Researcher: The starting design is a nanobody against a PH domain-containing protein from Hyphomicrobiales.

Target: MSVRPGTERKVPEEQKMDLLERLGALHHALQLGATVEDTQAWMQALVAIRREVEADPASDRYDRETVDVMERKIAELVSEIVAGKAEPDFKPARTWVAALGAAVHRRRSAAAGNGGESGTKLN

Starting binder: EVQLVESGGGLVQPGRSLTLSCAASGSIHDVDYSGWYRQAPGKQRELVAAIFRGRIIYADSVKGRFTISRDNAKNSIYLQMNSLRPEDTALYYCARIGRNGPAELYWGQGTQVTVSS

Computed backbone of the complex, before any changes:
């Protein structure tokens, strides 16, 4: 993590958020319908999510593979939106965002003695 | 007044290759999505290939034959098309999401690819 709370320039909301909060916000955003502006925010969230997963020493191969699939499904969704599809299919992207959230949650639960402020929830 | 300009289309025989290029005529930055689309007469525009933050996706019909790439220094994307078939005949467009002020989706005007004996 290259950014710490309260020490850097004003940042977008993604730098204030824990990984589970980022995944929850992304999951929620993927059911609201989409404009180009929305897809840009998703793209920026994905950068932050991958960085955090890769920086976490507890992350394993499953976590990284899940990020890979999640990014691909969101890229496919963005391509449908770009093409002007009347009803883009949000379900694959939402499914894999949730899968990553579950993997992170399971890992943190297994490491229960590890975190101080681990009360952040996926919502 | 940013416009994307495609080039490299033409008439070629089946089995041959073409490389398409797409360059911006003005400044865009923070380009997170770049893609190639095509539209054949009487059909809807369809995705051919896209780059999204290092991830590449292809339509099933072009996997193994087409390659998308990006040159960030030239603010350009390319589509290498090998083993061309008559069914690849279409008007090819590039699309990019980036900023010149607000974030916007930019389209090119298209370059024609015709694969015929």
């Amino acid at each position: 993590m290259s950014v710490r709370p309260g020490t850097e320039r004003k940042v977008p909301e993604e730098q204030k958020m824990d990984l589970l909060e980022r995944l929850g916000a992304l999951h929620h955003a993927l059911q609201l319908g989409a404009t180009v502006e929305d897809t840009q925010a998703w793209m920026q969230a994905l950068v932050a999510i991958r960085r955090e997963v890769e920086a976490d020493p507890a992350s394993d191969r499953y976590d990284r593979e899940t990020v890979d699939v999640m990014e691909r499904k969101i890229a496919e969704l963005v391509s449908e939106i770009v093409a002007g599809k009347a009803e883009p299919d949000f379900k694959p992207a939402r499914t894999w965002v949730a899968a990553l959230g579950a993997a992170v949650h399971r890992r943190r639960s297994a490491a229960a003695g590890n975190g101080g402020e681990s009360g952040t929830k996926l919502n | 007044e940013v416009q994307l300009v495609e080039s490299g289309g033409g008439l070629v025989q089946p089995g041959r290759s073409l490389t398409l290029s797409c360059a911006a005529s003005g400044s865009i930055h923070d380009v997170d999505y770049s893609g190639w689309y095509r539209q054949a007469p009487g059909k809807q525009r369809e995705l051919v290939a896209a780059i999204f933050r290092g991830r590449i996706i292809y339509a099933d019909s072009v996997k193994g034959r087409f390659t998308i790439s990006r040159d960030n220094a030239k603010n350009s994307i390319y589509l290498q098309m090998n083993s061309l078939r008559p069914e690849d005949t279409a008007l090819y467009y590039c699309a990019r999401i980036g900023r010149n002020g607000p974030a916007e989706l930019y389209w090119g005007q298209g370059t024609q690819v015709t694969v015929s004996s």

How does it sit?

Modeller: All structures and binding outcomes here are computed predictions, not laboratory measurements. Numbering is sequential along each chain, not an antibody scheme.

The binder lies against a helical surface. In CDR1, Asp30 and Asp32 hydrogen-bond to target Gln40, and Tyr33 to target Ser79. In CDR2, Phe52 and Arg53 cover target Met43, Leu46 and Val47, while binder Arg55 forms salt bridges with target Asp68 and Glu71, and binder Ile57 rests on target Ala75 and Glu76. Framework Tyr37 and Trp107 join CDR3 Leu105 around target Val82.

Researcher: Each step mutates the running best, initially this design. What does Ala103Gly/Leu105Arg do?

Modeller: The calculation strongly disfavors it. No reliable pose emerges. Ala103 only grazes the target, but Leu105 contacts target Val82, a nonpolar spot that may suit arginine poorly.

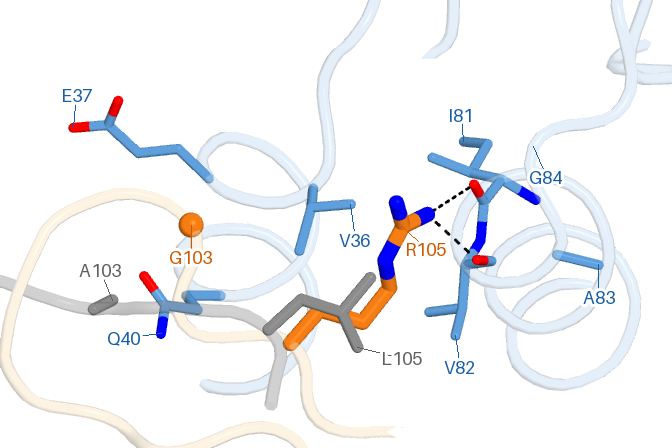
Ala103Gly/Leu105Arg near target Val36, Gln40 and Val82, with old side chains gray, new ones orange and target residues blue. Only one of the repeated predictions is pictured each time, with dashes for its possible hydrogen bonds; the description keeps to bonds found in a majority of the models.

Researcher: And Arg55Thr/Arg99Leu?

Modeller: It is far more likely to bind, by the model, and becomes the running best. Thr55 trades arginine's salt bridges for a hydrogen bond to target Glu71 and contact with Arg72, perhaps easing repulsion from target Arg50 and Arg72. In CDR3, Arg99 hardly engages, whereas Leu99 lies against target Met43, Gln44 and Val47, its backbone bonding to Gln44. That plausibly buries nonpolar surface, though neither mutation is isolated.

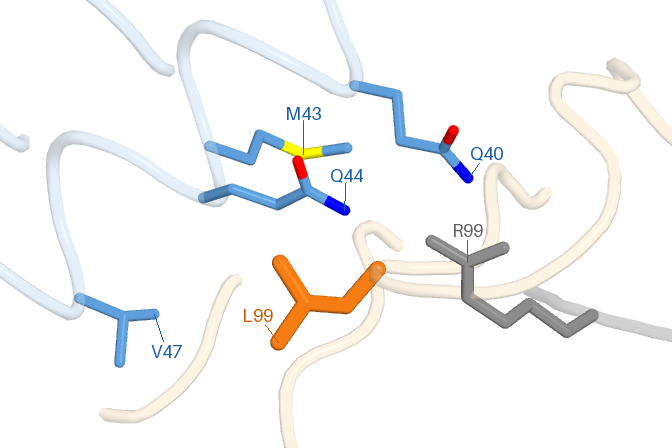
Arg99Leu beside target Met43, Gln44 and Val47, with the old binder laid onto the new pose.

Researcher: Building on that, Tyr33Leu/Ile97Phe?

Modeller: It underperforms badly in silico. Leu33 keeps contact with target Met43 and Val78 but lacks tyrosine's hydroxyl for bonding to Ser79. In CDR3, Phe97 exchanges target Val36 for Thr39 and Gln40. Binder Tyr37 and Gly98 also lose hydrogen bonds, suggesting a wider disturbance.

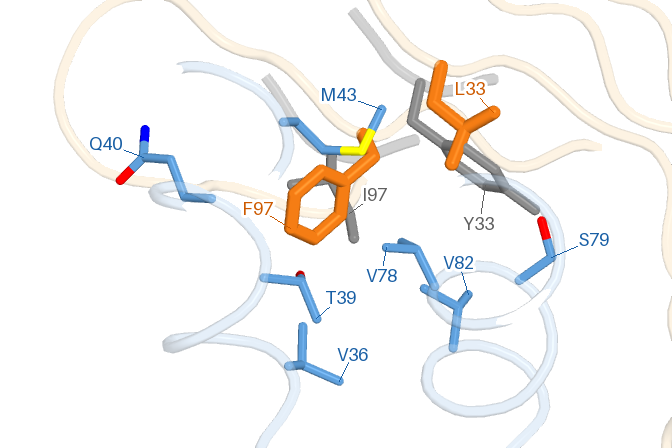
Tyr33Leu/Ile97Phe among target Thr39, Met43, Val78 and Ser79.

Researcher: How does Ala50Glu/Gly98Asn fare?

Modeller: The calculation disfavors it. Glu50 in CDR2, like alanine, only skims the target, and Asn98 in CDR3 preserves the backbone bond to target Gln40. Binder Tyr33, however, loses its hold on target Ser79, which may explain the decline.

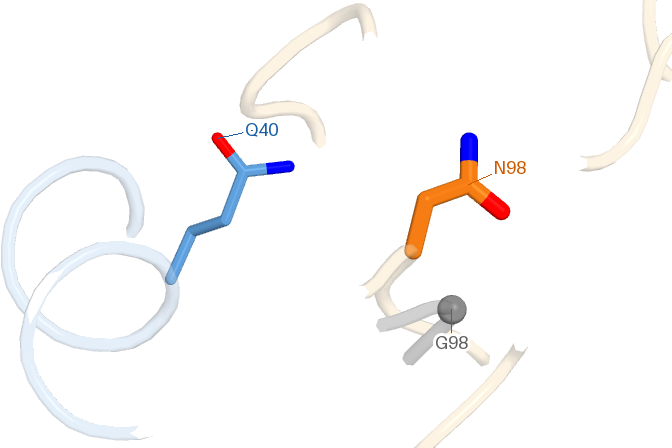
Gly98Asn beside target Gln40.

Researcher: What about Ala50Tyr/Arg53Leu?

Modeller: By the model, binding is much less likely. Tyr50 reaches target Ala75 and Ser79 and bonds to Glu76's backbone, while Leu53 adds target Leu46 to the existing Val47 contact. Yet binder Tyr33 loses its hydrogen bond, and Thr55 and Ile57 lose some packing, so the new contacts may displace more useful ones.

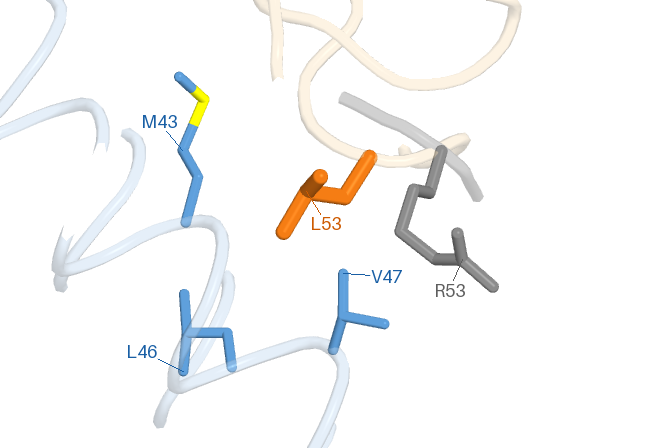
Arg53Leu near target Met43, Leu46 and Val47.

Researcher: And Phe52Leu/Thr55Phe?

Modeller: This underperforms in silico. Leu52 keeps target Met43 but exchanges Leu46 for Ala75 and Val78. Phe55 lies against target Asp68 and Glu71 without threonine's hydrogen bond, probably a poor setting for a nonpolar ring.

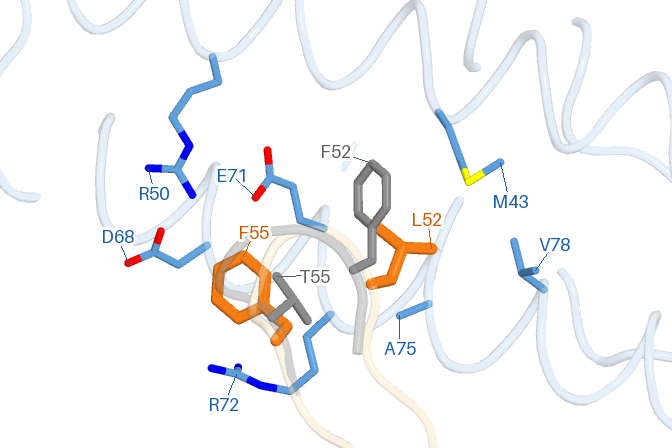
Phe52Leu/Thr55Phe among target Met43, Asp68, Glu71 and Ala75.

Researcher: What happens with Arg53Tyr/Glu104Leu?

Modeller: It is heavily disfavored by the calculation. Beforehand, Arg53 contacts target Val47, and Glu104 in CDR3 brushes target Val36. The variant has no dependable placement, so contacts cannot explain the drop.

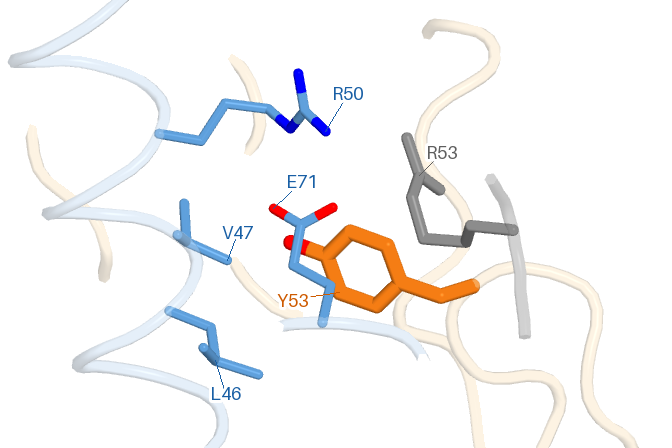
Arg53Tyr near target Val47, Arg50 and Glu71.

Researcher: And Ile57Tyr/Ile97Tyr?

Modeller: The model makes binding far less likely, and leaves the pose uncertain. Ile57 normally fits against target Ala75 and Glu76, and Ile97 against target Val36 and Met43. Aromatic rings may be too bulky there.

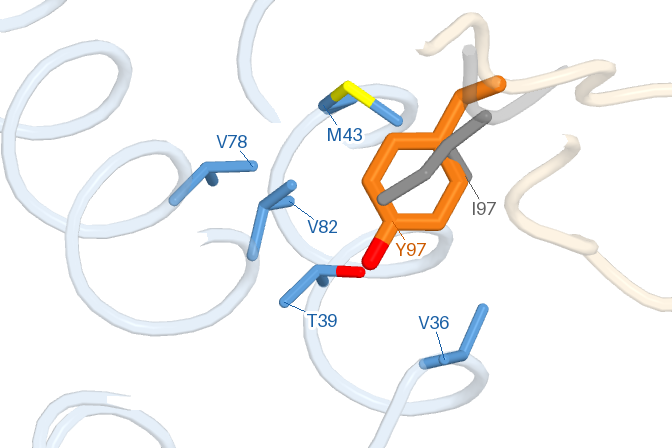
Ile97Tyr laid onto the earlier pose, near target Val36, Met43 and Val82.

Researcher: How about Ile57Lys/Leu99Val?

Modeller: In silico, it greatly underperforms. Lys57 gains a salt bridge to target Glu76 but leaves Ala75. The shorter Val99 touches target Gln40, giving up Met43, Gln44 and Val47. The new charge pair apparently cannot compensate.

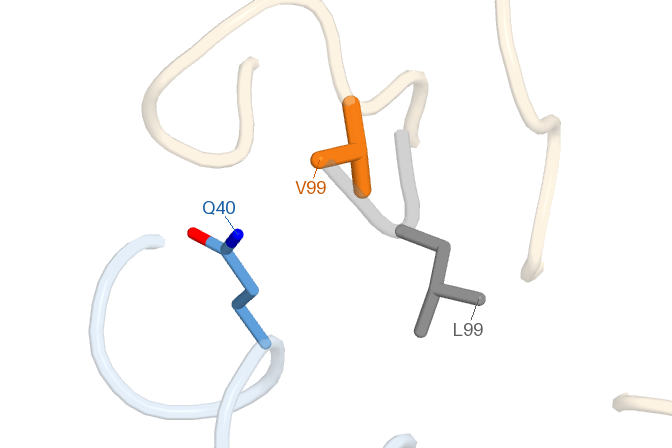
Leu99Val beside target Gln40, with the old binder laid onto the new pose.

Researcher: What about Thr55His/Gly98Asp?

Modeller: The calculation favors it, making it the running best. His55 retains the hydrogen bond to target Glu71 and spreads across Asp68, Glu71 and Arg72, where a polar ring may fit well. Asp98 keeps glycine's backbone bond to target Gln40, while binder Arg53 leaves target Val47. Either mutation could supply the gain.

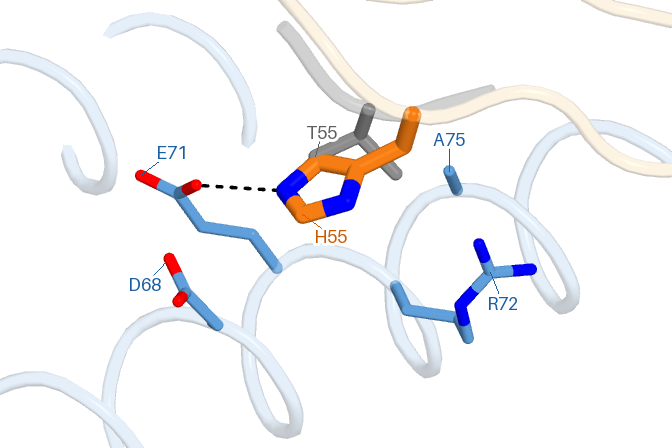
Thr55His among target Asp68, Glu71 and Arg72.

Researcher: From there, Ala50Lys/Ile57Leu?

Modeller: Binding becomes much less likely, by the model. No trustworthy pose results. Lysine may crowd the space alanine leaves near target Ser79, or leucine may fit target Ala75 and Glu76 less well than isoleucine.

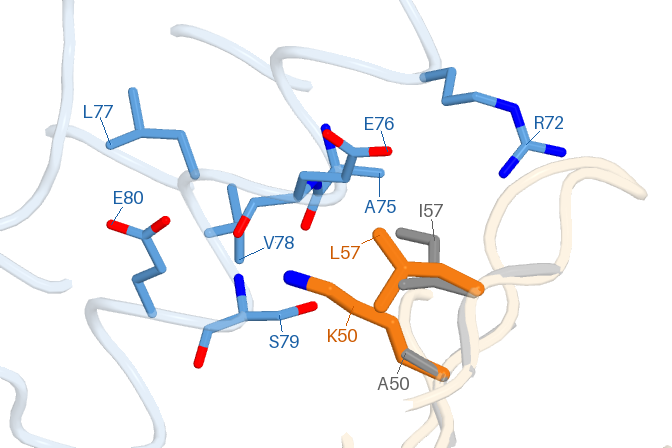
Ala50Lys/Ile57Leu laid onto the earlier pose, near target Ala75, Glu76 and Ser79.

Researcher: And Phe52Ile/His55Phe?

Modeller: That step is strongly disfavored by the calculation. The binder sits differently: Ile52 loses target Leu46, and Phe55 meets target Arg72 and Ala75, abandoning Asp68 and Glu71. Shorter reach at 52 and lost hydrogen bonding at 55 may both matter.

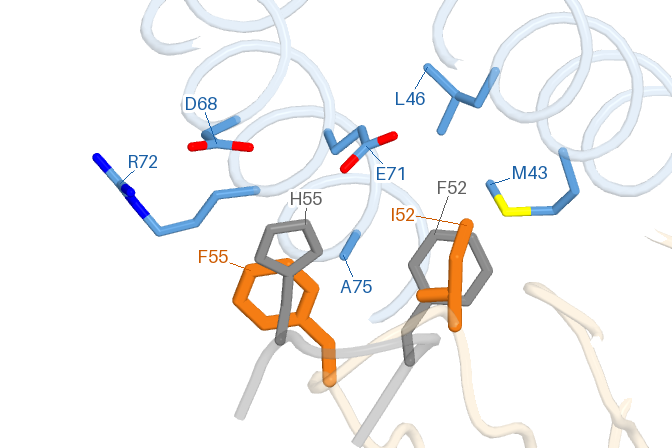
Phe52Ile/His55Phe among target Met43, Leu46, Glu71 and Arg72.

Researcher: What does Arg53Tyr/Leu105Met do?

Modeller: It underperforms in silico. In the running best, Arg53 forms a salt bridge with target Glu71. Tyr53 touches target Val47, Arg50 and Glu71 but carries no charge. Met105 keeps leucine's contacts with target Val36 and Val82, so the missing bridge is a plausible, unproven cause.

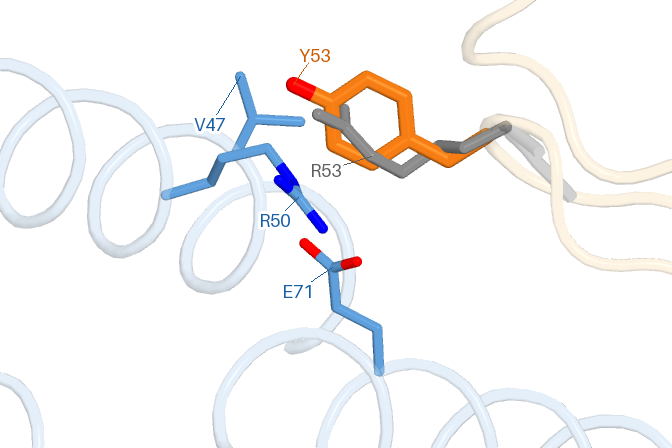
Arg53Tyr beside target Val47, Arg50 and Glu71.

Researcher: And Tyr33Thr/Leu99Ser?

Modeller: This is far less likely to bind, by the model. The pose changes, with Thr33 losing target Val78 and Ser79, and Ser99 losing the packing and backbone bonds around target Gln40 to Val47. Both merely graze the surface, probably too small to anchor the loops.

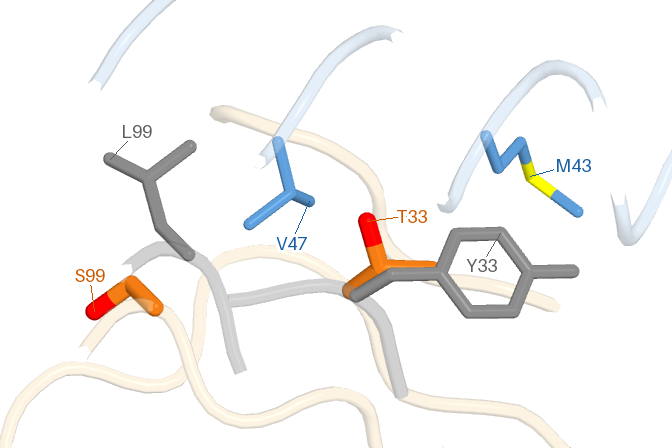
Tyr33Thr/Leu99Ser near target Met43 and Val47, with the old binder laid onto the new pose.

Researcher: How does Arg53Ser/Pro102Ala fare?

Modeller: It is disfavored by the calculation. Ser53 scarcely reaches target Glu71, and Ala102 in CDR3 loses proline's backbone bond to target Gln40. The cost may lie in the lost salt bridge, a looser loop, or both.

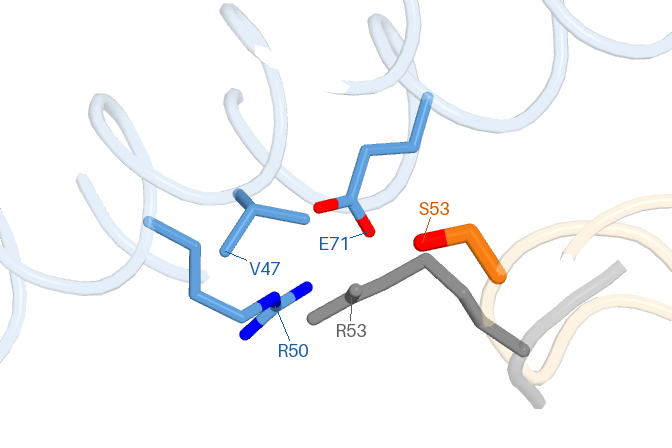
Arg53Ser near target Val47, Arg50 and Glu71.

Researcher: What about Tyr33Ala/Leu99Lys?

Modeller: It underperforms by a wide margin in silico. The binder shifts, Ala33 makes no lasting contact, and Lys99 only skims target Val47 and Arg51. Neither seems able to replace the packing and hydrogen bonds of tyrosine and leucine.

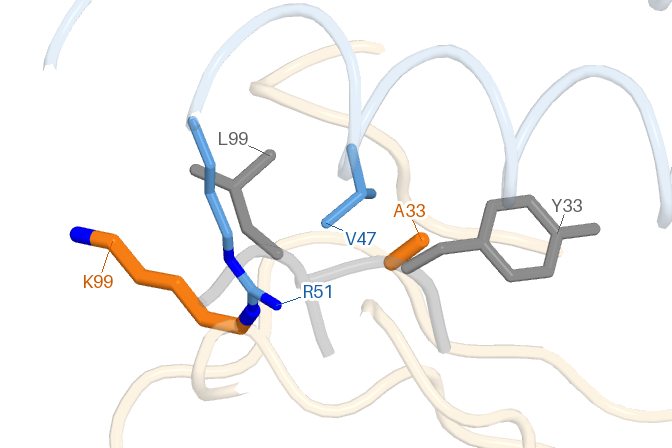
Tyr33Ala/Leu99Lys with target Val47 and Arg51, the old binder laid onto the new pose.

Researcher: And Tyr33Leu/Ile57Tyr?

Modeller: By the model, it is less likely to bind. Leu33 contacts target Met43 and Val78 but loses Ser79, while Tyr57 keeps target Glu76 and loses Ala75. CDR3 gains some backbone bonds and sheds others, apparently without making up the difference.

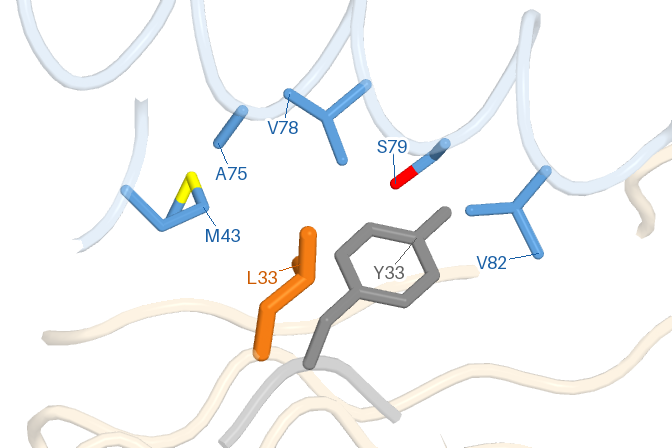
Tyr33Leu among target Met43, Val78 and Ser79.

Researcher: What happens with His55Asp/Leu105Asp?

Modeller: The calculation disfavors it sharply, yielding no convincing pose. Asp55 may be repelled by histidine's partners, target Asp68 and Glu71, and Asp105 would put a charge against the target's nonpolar Val36 and Val82.

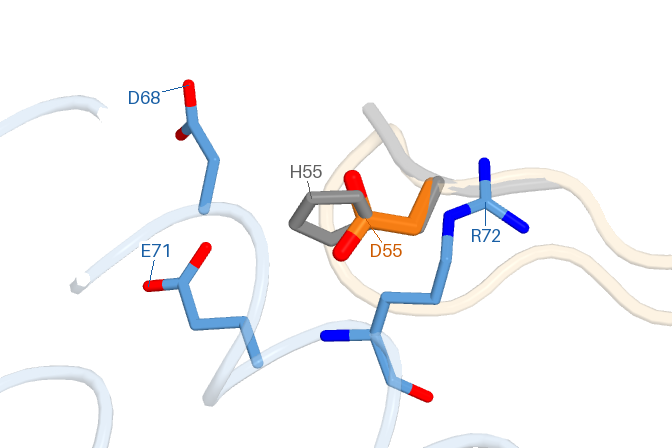
His55Asp laid onto the earlier pose, near target Asp68, Glu71 and Arg72.

Researcher: And Gly101Ser/Ala103Gln?

Modeller: It performs about equally in silico, so the running best stands. In CDR3, Ser101 keeps the backbone bond to target Gln40, while Gln103 leaves target Glu37, which binder Glu104 picks up. Binder Leu99 and Pro102 lose contacts as Val31 and Ile97 gain them, perhaps balancing out.

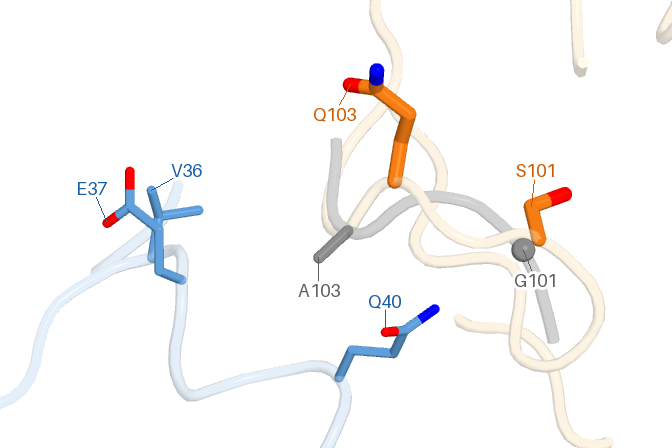
Gly101Ser/Ala103Gln near target Val36, Glu37 and Gln40.

Researcher: Which design ranks highest overall?

Modeller: The one carrying Arg55His/Gly98Asp/Arg99Leu. It far outperforms the start in silico, and its interface is predicted with confidence.

Its sequence: EVQLVESGGGLVQPGRSLTLSCAASGSIHDVDYSGWYRQAPGKQRELVAAIFRGHIIYADSVKGRFTISRDNAKNSIYLQMNSLRPEDTALYYCARIDLNGPAELYWGQGTQVTVSS

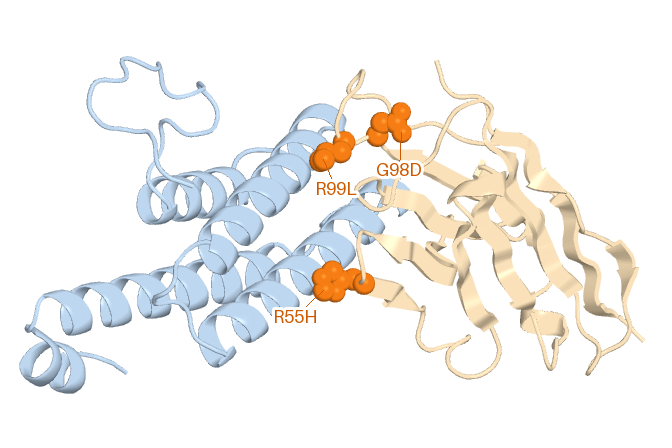
The whole complex, target pale blue and binder pale orange, with the Arg55His/Gly98Asp/Arg99Leu side chains as orange spheres.

Researcher: What does this target want from a binder?

Modeller: Mutations come in pairs here, so individual preferences are inferences. The predictions favor nonpolar cover for the helices: binder Leu99 over target Met43 and Val47, aromatic Phe52 over target Met43 and Leu46, Ile57 at target Ala75, Ile97 at target Met43, and Leu105 and Trp107 at target Val82.

Around that, they favor matched polar groups: binder Tyr33 and Tyr37 bonding to target Ser79, positive Arg53 and a hydrogen-bonding residue such as His55 facing target Glu71, and a CDR3 backbone that engages target Gln40 and Gln44.

They disfavor binders that replace Tyr33, shrink Phe52, enlarge Ala50, shorten or charge position 99, charge position 105, put aromatic rings at 57 or 97, or bring phenylalanine or aspartate to 55.